Tuning a minibinder against a DUF2478 protein

A phenylalanine on a helix, with a valine and an arginine nearby, marked this site on a DUF2478 domain-containing protein from Hyphomicrobiales. A second phenylalanine lay on a strand, next to a glycine-rich loop. All structures and binding outcomes here came from computational prediction, and none was measured in an experiment.

Target sequence, possibly one domain of the protein: MTERIIALQGAASFVVQTRLASFARARAAEGLRVVGVLEEFGGSIATGCAGRALRDLKTERRHMIGQDLGKGSLACHLDASAVAEACQDVLNAIEAGPDVVVLAKFGKLESARSGLIDAFAAAAARNLPVVTSVAPVFAETWQRYSAPLARFVQPTDAALETWWRALTEERGPARRFYSVG

Starting binder, 68 residues: MKRRIRIRVELEPGIIIEREVEVDVDERNDYKDHYVVIRHNGKDYLVIIALDPSTGKYELKAIPLKKQ

Co-folded model of the target and the binder:
Amino acid sequence: MTERIIALQGAASFVVQTRLASFARARAAEGLRVVGVLEEFGGSIATGCAGRALRDLKTERRHMIGQDLGKGSLACHLDASAVAEACQDVLNAIEAGPDVVVLAKFGKLESARSGLIDAFAAAAARNLPVVTSVAPVFAETWQRYSAPLARFVQPTDAALETWWRALTEERGPARRFYSVG
Amino acid sequence: MKRRIRIRVELEPGIIIEREVEVDVDERNDYKDHYVVIRHNGKDYLVIIALDPSTGKYELKAIPLKKQ
């Protein structure tokens, strides 16, 4: 049985987020309802951290999540309240019954059971396909949280498309019956 | 460890430059983005540099910075 949840691992964040964005665009081009968030930079003059945002894939709303807390540091403190607002938007979108959920990452906040964790839980409860990313430092925590529902996938378009094809062939065309009334 | 790499980056639509830049490569930090500031025609750009290990190539994005 093909896992419904996959986590990209094995490249820097920009490459990983680029692959998640490509996957989301490909599913949207197929007419599927794609929800979730991607991590992006907003172009801060001072630091890259201050420009970091989560962009909602349904509403296009950007939540500025990077906090510049100090001099001369590119180390990033995340605004937990901004991440929680982004998570609420995703929860609302999940409630509408999407075809696939893309969550930027499972990281420090999620390892501590905050951040996007409620979106992961909501998607899992609805048996929705989920694509996310996990840096190596959080891999063990992710495996304890997600097992046996998830596996790691290389952060390439080919690996994502192979997984998606296997998942959708296994689920069959009955899920795409859209007759109402 | 620092490495010098040559990048070809589109700073804005139609504005493509080549520069030699230094990136800090550490085996334990291979999964990190690198950031450099590049000045071109009086404008500053934050350039994100990330190694794609599946291709061995760097992926690049330039973000214009506001003038102070």

The binder presented a sheet to the target's two phenylalanines, F14 and F41, while its Y31 and P53 rested on the target's A11. Each mutant was made from, and compared with, the best design so far, called the incumbent. All mutations were in the binder.

D30L/D33S was predicted to diminish binding and was dropped. The binder's loop residue D30 had only grazed the target's A12, but D33 had packed on the target's S13 and F14 and hydrogen-bonded to the F14 backbone. The mutant could not be placed reliably. Serine may have been too short for that bond, though the leucine could also have mattered.

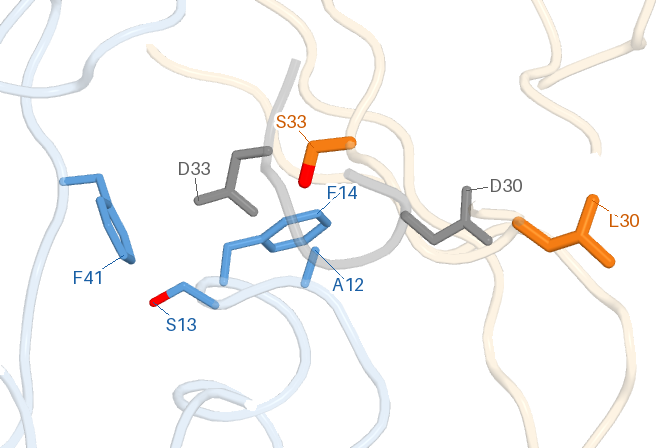
D30L/D33S near the target's A12, S13 and F14, with old side chains gray, new ones orange and target residues blue. Only one of the repeated predictions is pictured each time, with dashes for its possible hydrogen bonds; the discussion ignores those that don't recur across predictions.

E59Y/L60V underperformed in silico and was set aside. On the binder's fifth strand, E59 had lain against the target's F14 and V15 and formed a salt bridge with its R19, while L60 only brushed F14. Tyrosine removed the charge and added bulk, but with no dependable pose the cause remained open.

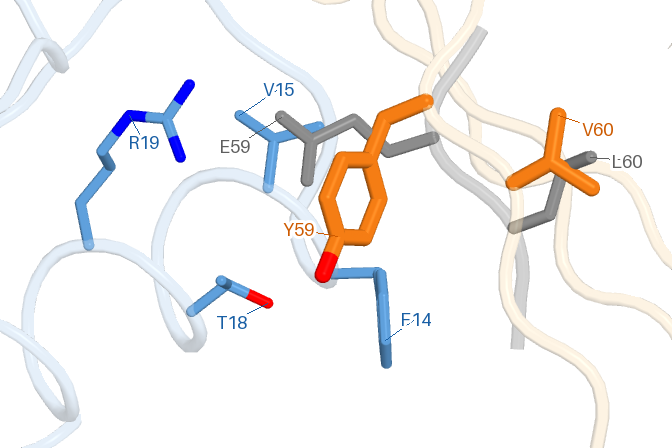
E59Y/L60V beside the target's F14, V15, T18 and R19.

L60N/L65W was predicted to boost binding greatly and became the incumbent. Position 60 still only brushed the target's F14. In the loop after the fifth strand, L65 had packed on the target's I45, whereas the larger tryptophan lightly touched I45, T47, G48 and L74. Elsewhere, the binder's L46 gained packing on the target's A50, and its K61 now lay on the target's F41 and hydrogen-bonded to that residue's backbone. Better seating of the sheet may explain the gain, which could not be assigned to either mutation alone.

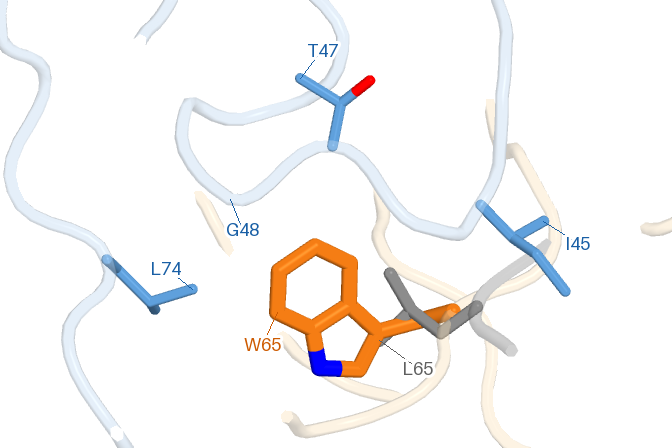
L65W near the target's I45, T47, G48 and L74, with the old binder laid onto the new pose.

K61M was expected to hurt binding badly and was rejected. The fifth-strand lysine had stretched its carbon chain across the target's F14 and F41 while bonding to the F41 backbone, and the mutant had no trustworthy pose. Methionine is similarly long but lacks the amino group, suggesting that the polar tip mattered.

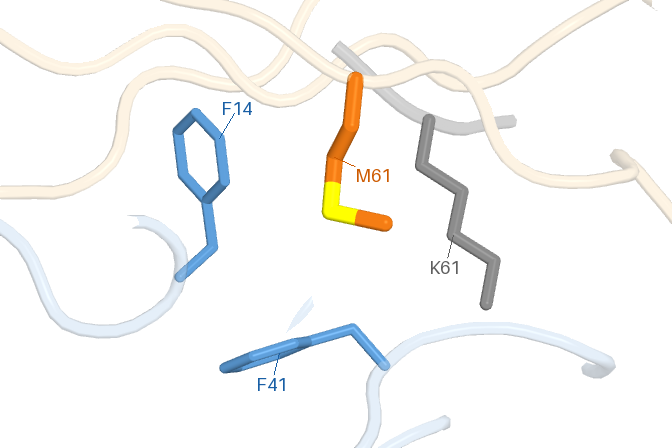
K61M with the target's F14 and F41.

N60A/K61M was a far poorer predicted binder and was also rejected. Alanine grazed the target's F14 as asparagine had. Methionine packed on both phenylalanines, but the hydrogen bond was gone, the pose shifted, and the binder's Y35 left the target's F41. Packing alone apparently could not replace the lysine.

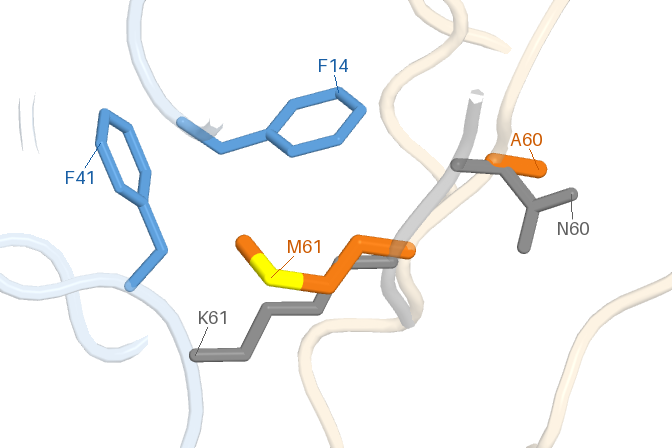
N60A/K61M by the target's F14 and F41, with the old binder overlaid on the new pose.

E59D underperformed severely in silico, leaving the incumbent in place. The glutamate's salt bridge with the target's R19 disappeared, and aspartate merely skimmed the target's F14, although the binder's Q68 gained packing on the target's T47. One methylene shorter, the acid probably left an unpaired charge near a nonpolar surface.

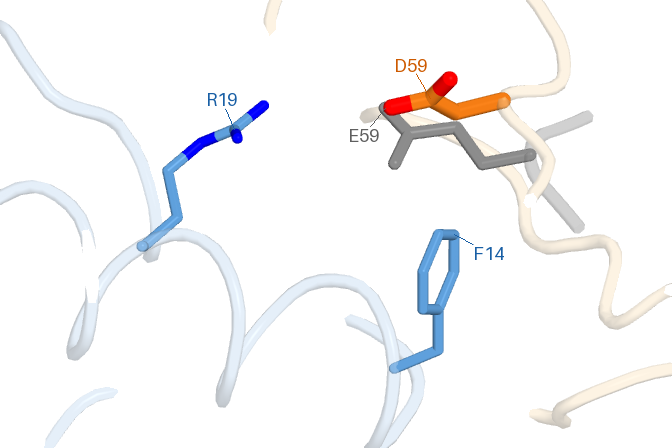
E59D near the target's F14 and R19.

E59I was expected to be a much stronger binder and took over as incumbent. It too gave up the salt bridge with the target's R19, but isoleucine packed on the target's F14 and V15. The binder's L46 also reached the target's L74, and its P64 and K66 formed backbone hydrogen bonds with the target's A46. A branched hydrophobic side chain, well suited to a strand, seemed worth more here than an exposed ion pair.

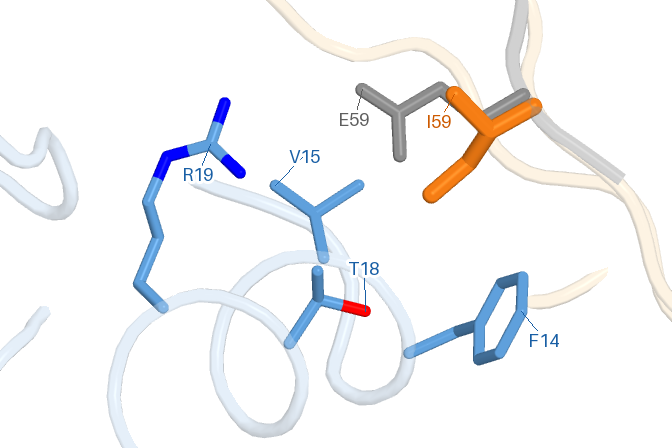
E59I beside the target's F14, V15, T18 and R19.

D52N/P64L was predicted to diminish binding sharply and was discarded. On the binder's fourth strand, D52 had packed on the target's V15 and paired with its R19, while the P64 backbone had bonded to the target's A46. No reliable pose emerged. Neutralizing the remaining partner of R19 could have been costly, as could losing proline's rigidity.

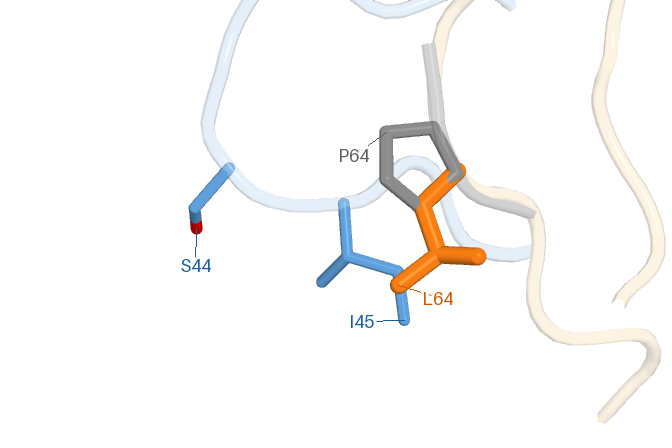
P64L near the target's S44 and I45, with the mutant laid onto the earlier design's pose.

D26P/N29E/H34Q outperformed the incumbent in silico and replaced it. Neither the two loop positions nor position 34, on the third strand, touched the target steadily before or after. The binder's Y31 gained packing on the target's A12, while the backbone bonds to the target's A46 were lost. Proline may have stiffened the loop leading to Y31, but the contacts did not clearly explain the gain.

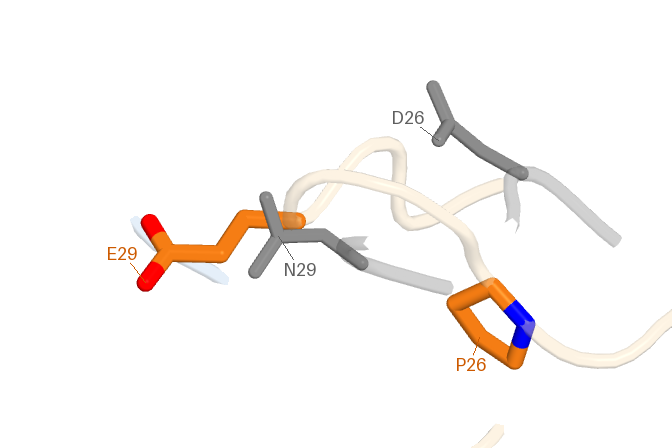
D26P and N29E, with no target residue close enough to be drawn.

Y35R/P53V was a much poorer predicted binder and was not kept. In the incumbent, the third-strand Y35 packed on the target's F41, A50 and L74 and hydrogen-bonded to its R52. Arginine only grazed F41 and R52, and valine lost the loop proline's contact with the target's A11. The binder's D33 also lost a salt bridge with R52, although the backbone bonds to the target's A46 returned. Placing one arginine beside another plausibly added repulsion to the lost packing.

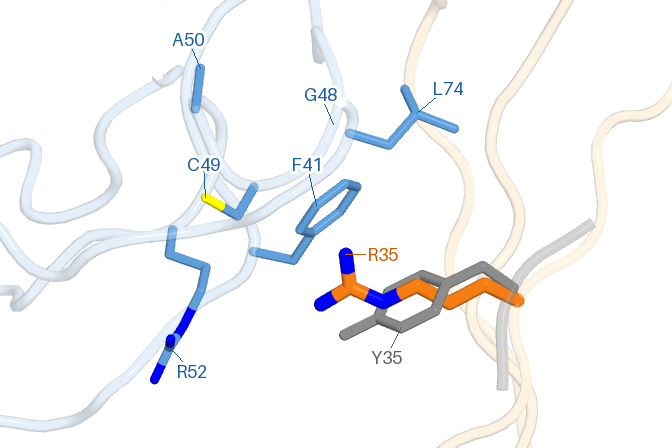
Y35R among the target's F41, A50, R52 and L74.

Y35E/W65Q was expected to hurt binding, so the incumbent stayed. Glutamate kept none of the tyrosine's contacts. Where tryptophan had brushed the target's G48 and L74, glutamine packed on its S44 and I45 and bonded to the backbone of G43 and I45. The pose shifted, drawing the binder's V37 and L46 toward that loop and taking L46 and K61 off the target's F41. The loop contacts seemed a poor trade for the hold on F41.

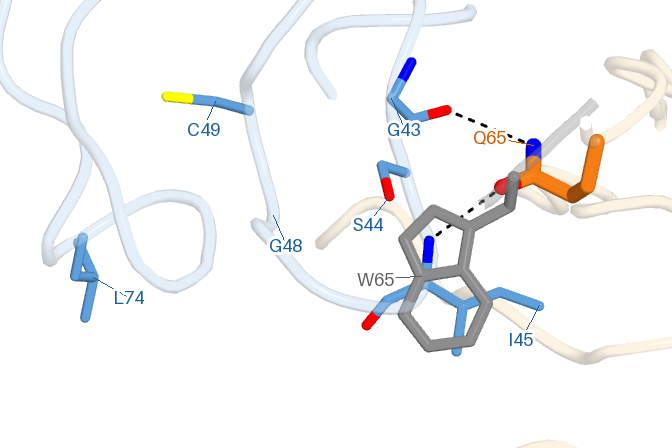
W65Q beside the target's G43, S44, I45, G48 and L74.

D33Y/A50L was predicted to be a far weaker binder and was dropped. The binder's D33 had bonded to the backbone of the target's S13 and F14 and paired with its R52, while the binder's fourth-strand A50 sat against F14. The mutant's placement was uncertain. An acid suits the exposed backbone amides at the start of a helix, so tyrosine probably forfeited that fit, and leucine may have crowded F14.

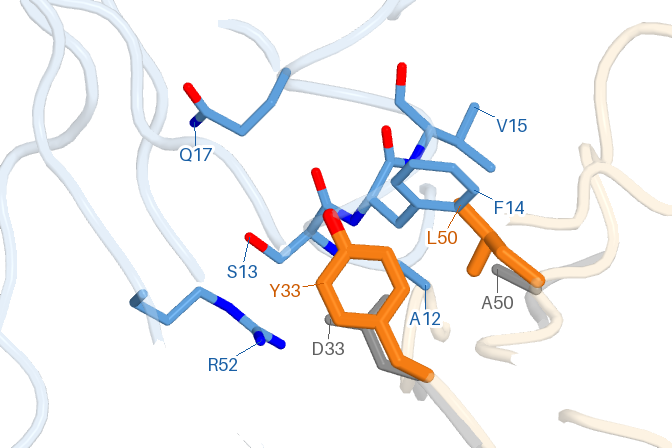
D33Y/A50L near the target's S13, F14, V15 and R52, with the mutant overlaid on the earlier design's pose.

I59E/K66P underperformed in silico and was not adopted. Glutamate restored the salt bridge with the target's R19 at the expense of packing on its F14 and V15. Proline grazed the target's A50, where the loop lysine had grazed T47. The pose moved, the binder's Y35 and L46 left the target's F41, and Y35 lost its bond to the target's R52. This fitted the earlier preference for isoleucine, though proline may have contributed.

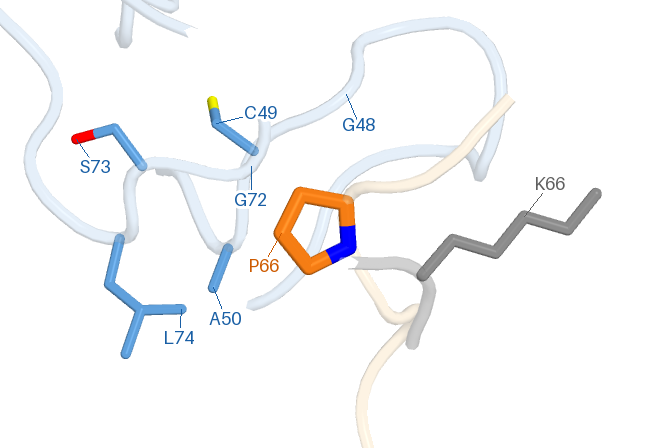
K66P near the target's G48, A50 and L74, with the old binder laid onto the new pose.

K32M was predicted to diminish binding and was set aside. Both side chains at this loop position made only glancing contact with the target's A12, so the contacts offered no explanation.

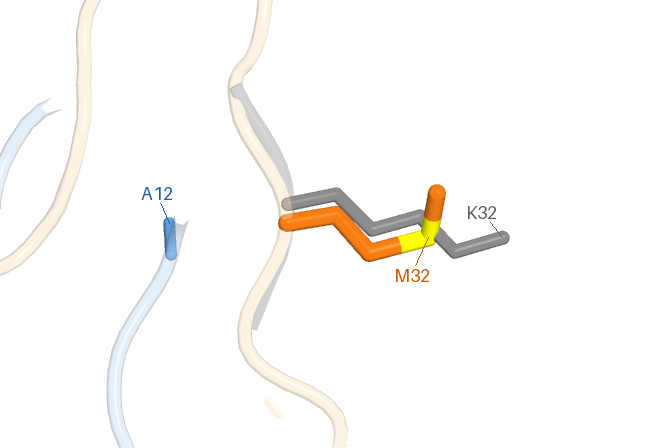
K32M beside the target's A12.

N60T/W65L was expected to hurt binding greatly and was rejected. Threonine brushed the target's F14 just as asparagine had. Leucine packed on the target's A46 in place of tryptophan's light contact with G48 and L74, and the binder's K61 lost its bond to the target's F41 backbone. That bond had first appeared with N60 and W65, suggesting that one or both supported it.

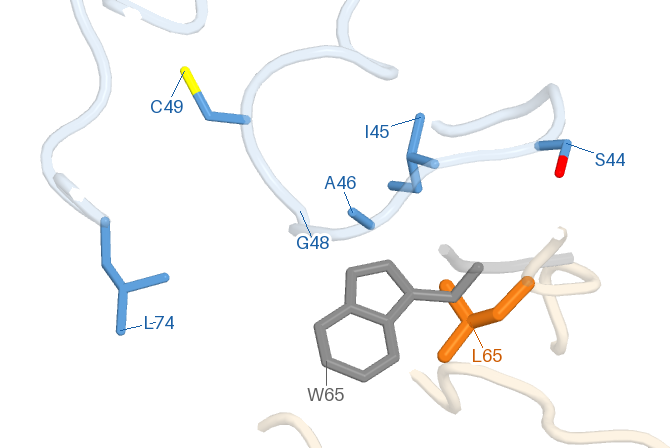
W65L near the target's A46, G48 and L74.

V25E/N60L was a poorer predicted binder, and the incumbent remained. Loop position 25 had no steady target contact with either residue, and position 60 still only skimmed the target's F14. Any cause lay beyond the visible contacts, perhaps in the binder's own fold.

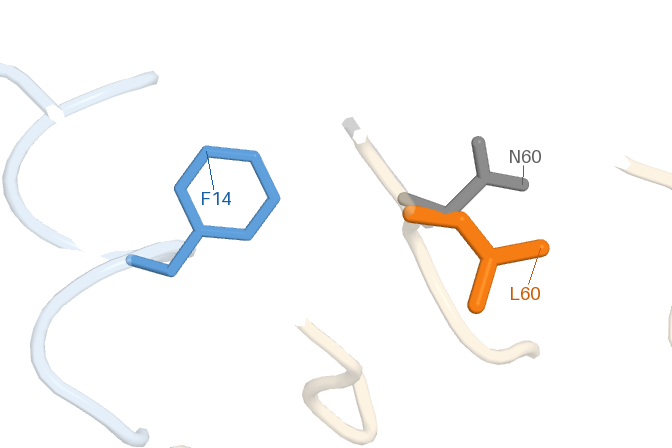
N60L near the target's F14.

I48A/Q68M was expected to be a much weaker binder and was discarded. The fourth-strand I48 had spanned the target's F14 and F41, but alanine reached only F14, and methionine lost the terminal glutamine's packing on the target's T47. As the pose shifted, the binder's V37 met the target's I45, but its L46 left F41, and its D33 and Y35 let go of the target's R52. Hollowing out the center of the interface was the likelier cause, though it was not tested alone.

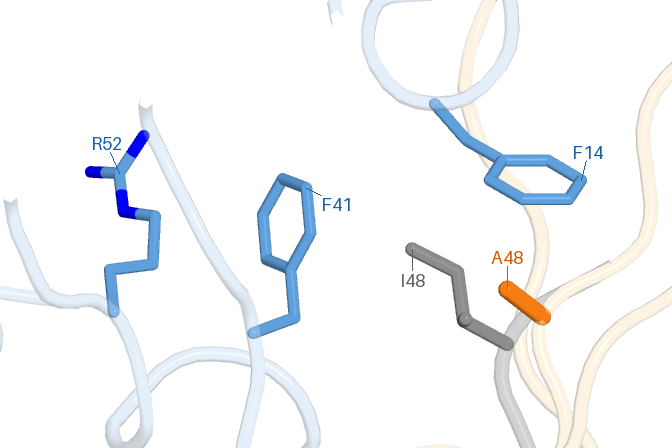
I48A with the target's F14, F41 and R52.

The best design overall carried D26P/N29E/H34Q/E59I/L60N/L65W. It was a far better predicted binder than the start, with a confidently modelled interface.

Final binder: MKRRIRIRVELEPGIIIEREVEVDVPEREDYKDQYVVIRHNGKDYLVIIALDPSTGKYINKAIPWKKQ

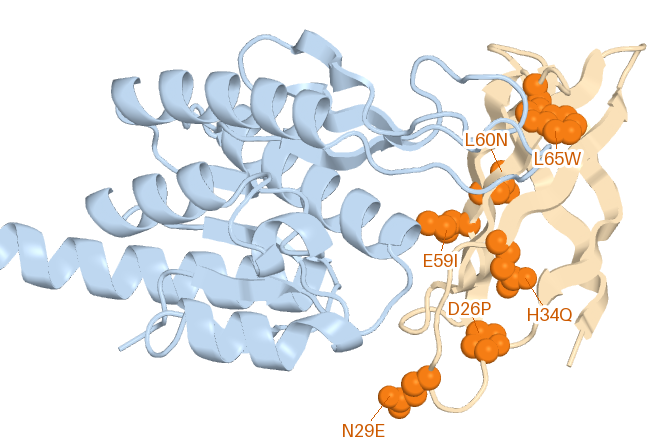
The final complex, with the target pale blue, the binder pale orange and side chains that differ from the start as orange spheres.

The predictions favored a hydrophobic sheet covering the target's F14, V15 and F41. On the binder, that meant isoleucine at 59, branched side chains at 46, 48 and 63, a small alanine at 50, and lysine at 61 to lie across both rings and bond to the F41 backbone. Around this core, the favored binder kept D33 for the start of the target's helix and its R52, Y35 for the target's F41, L74 and R52, D52 for the target's R19, and Y31 and P53 over the target's A11. N60 and W65 were favored as a pair despite their light contacts.

The clearest things to avoid, according to the predictions, were an acid at binder position 59 and methionine at 61 or 32. Paired mutations also argued, less directly, against replacing D33 or D52, putting a charge at 35, shrinking 48, enlarging 50, or gaining contacts with the target's loop at the expense of F41.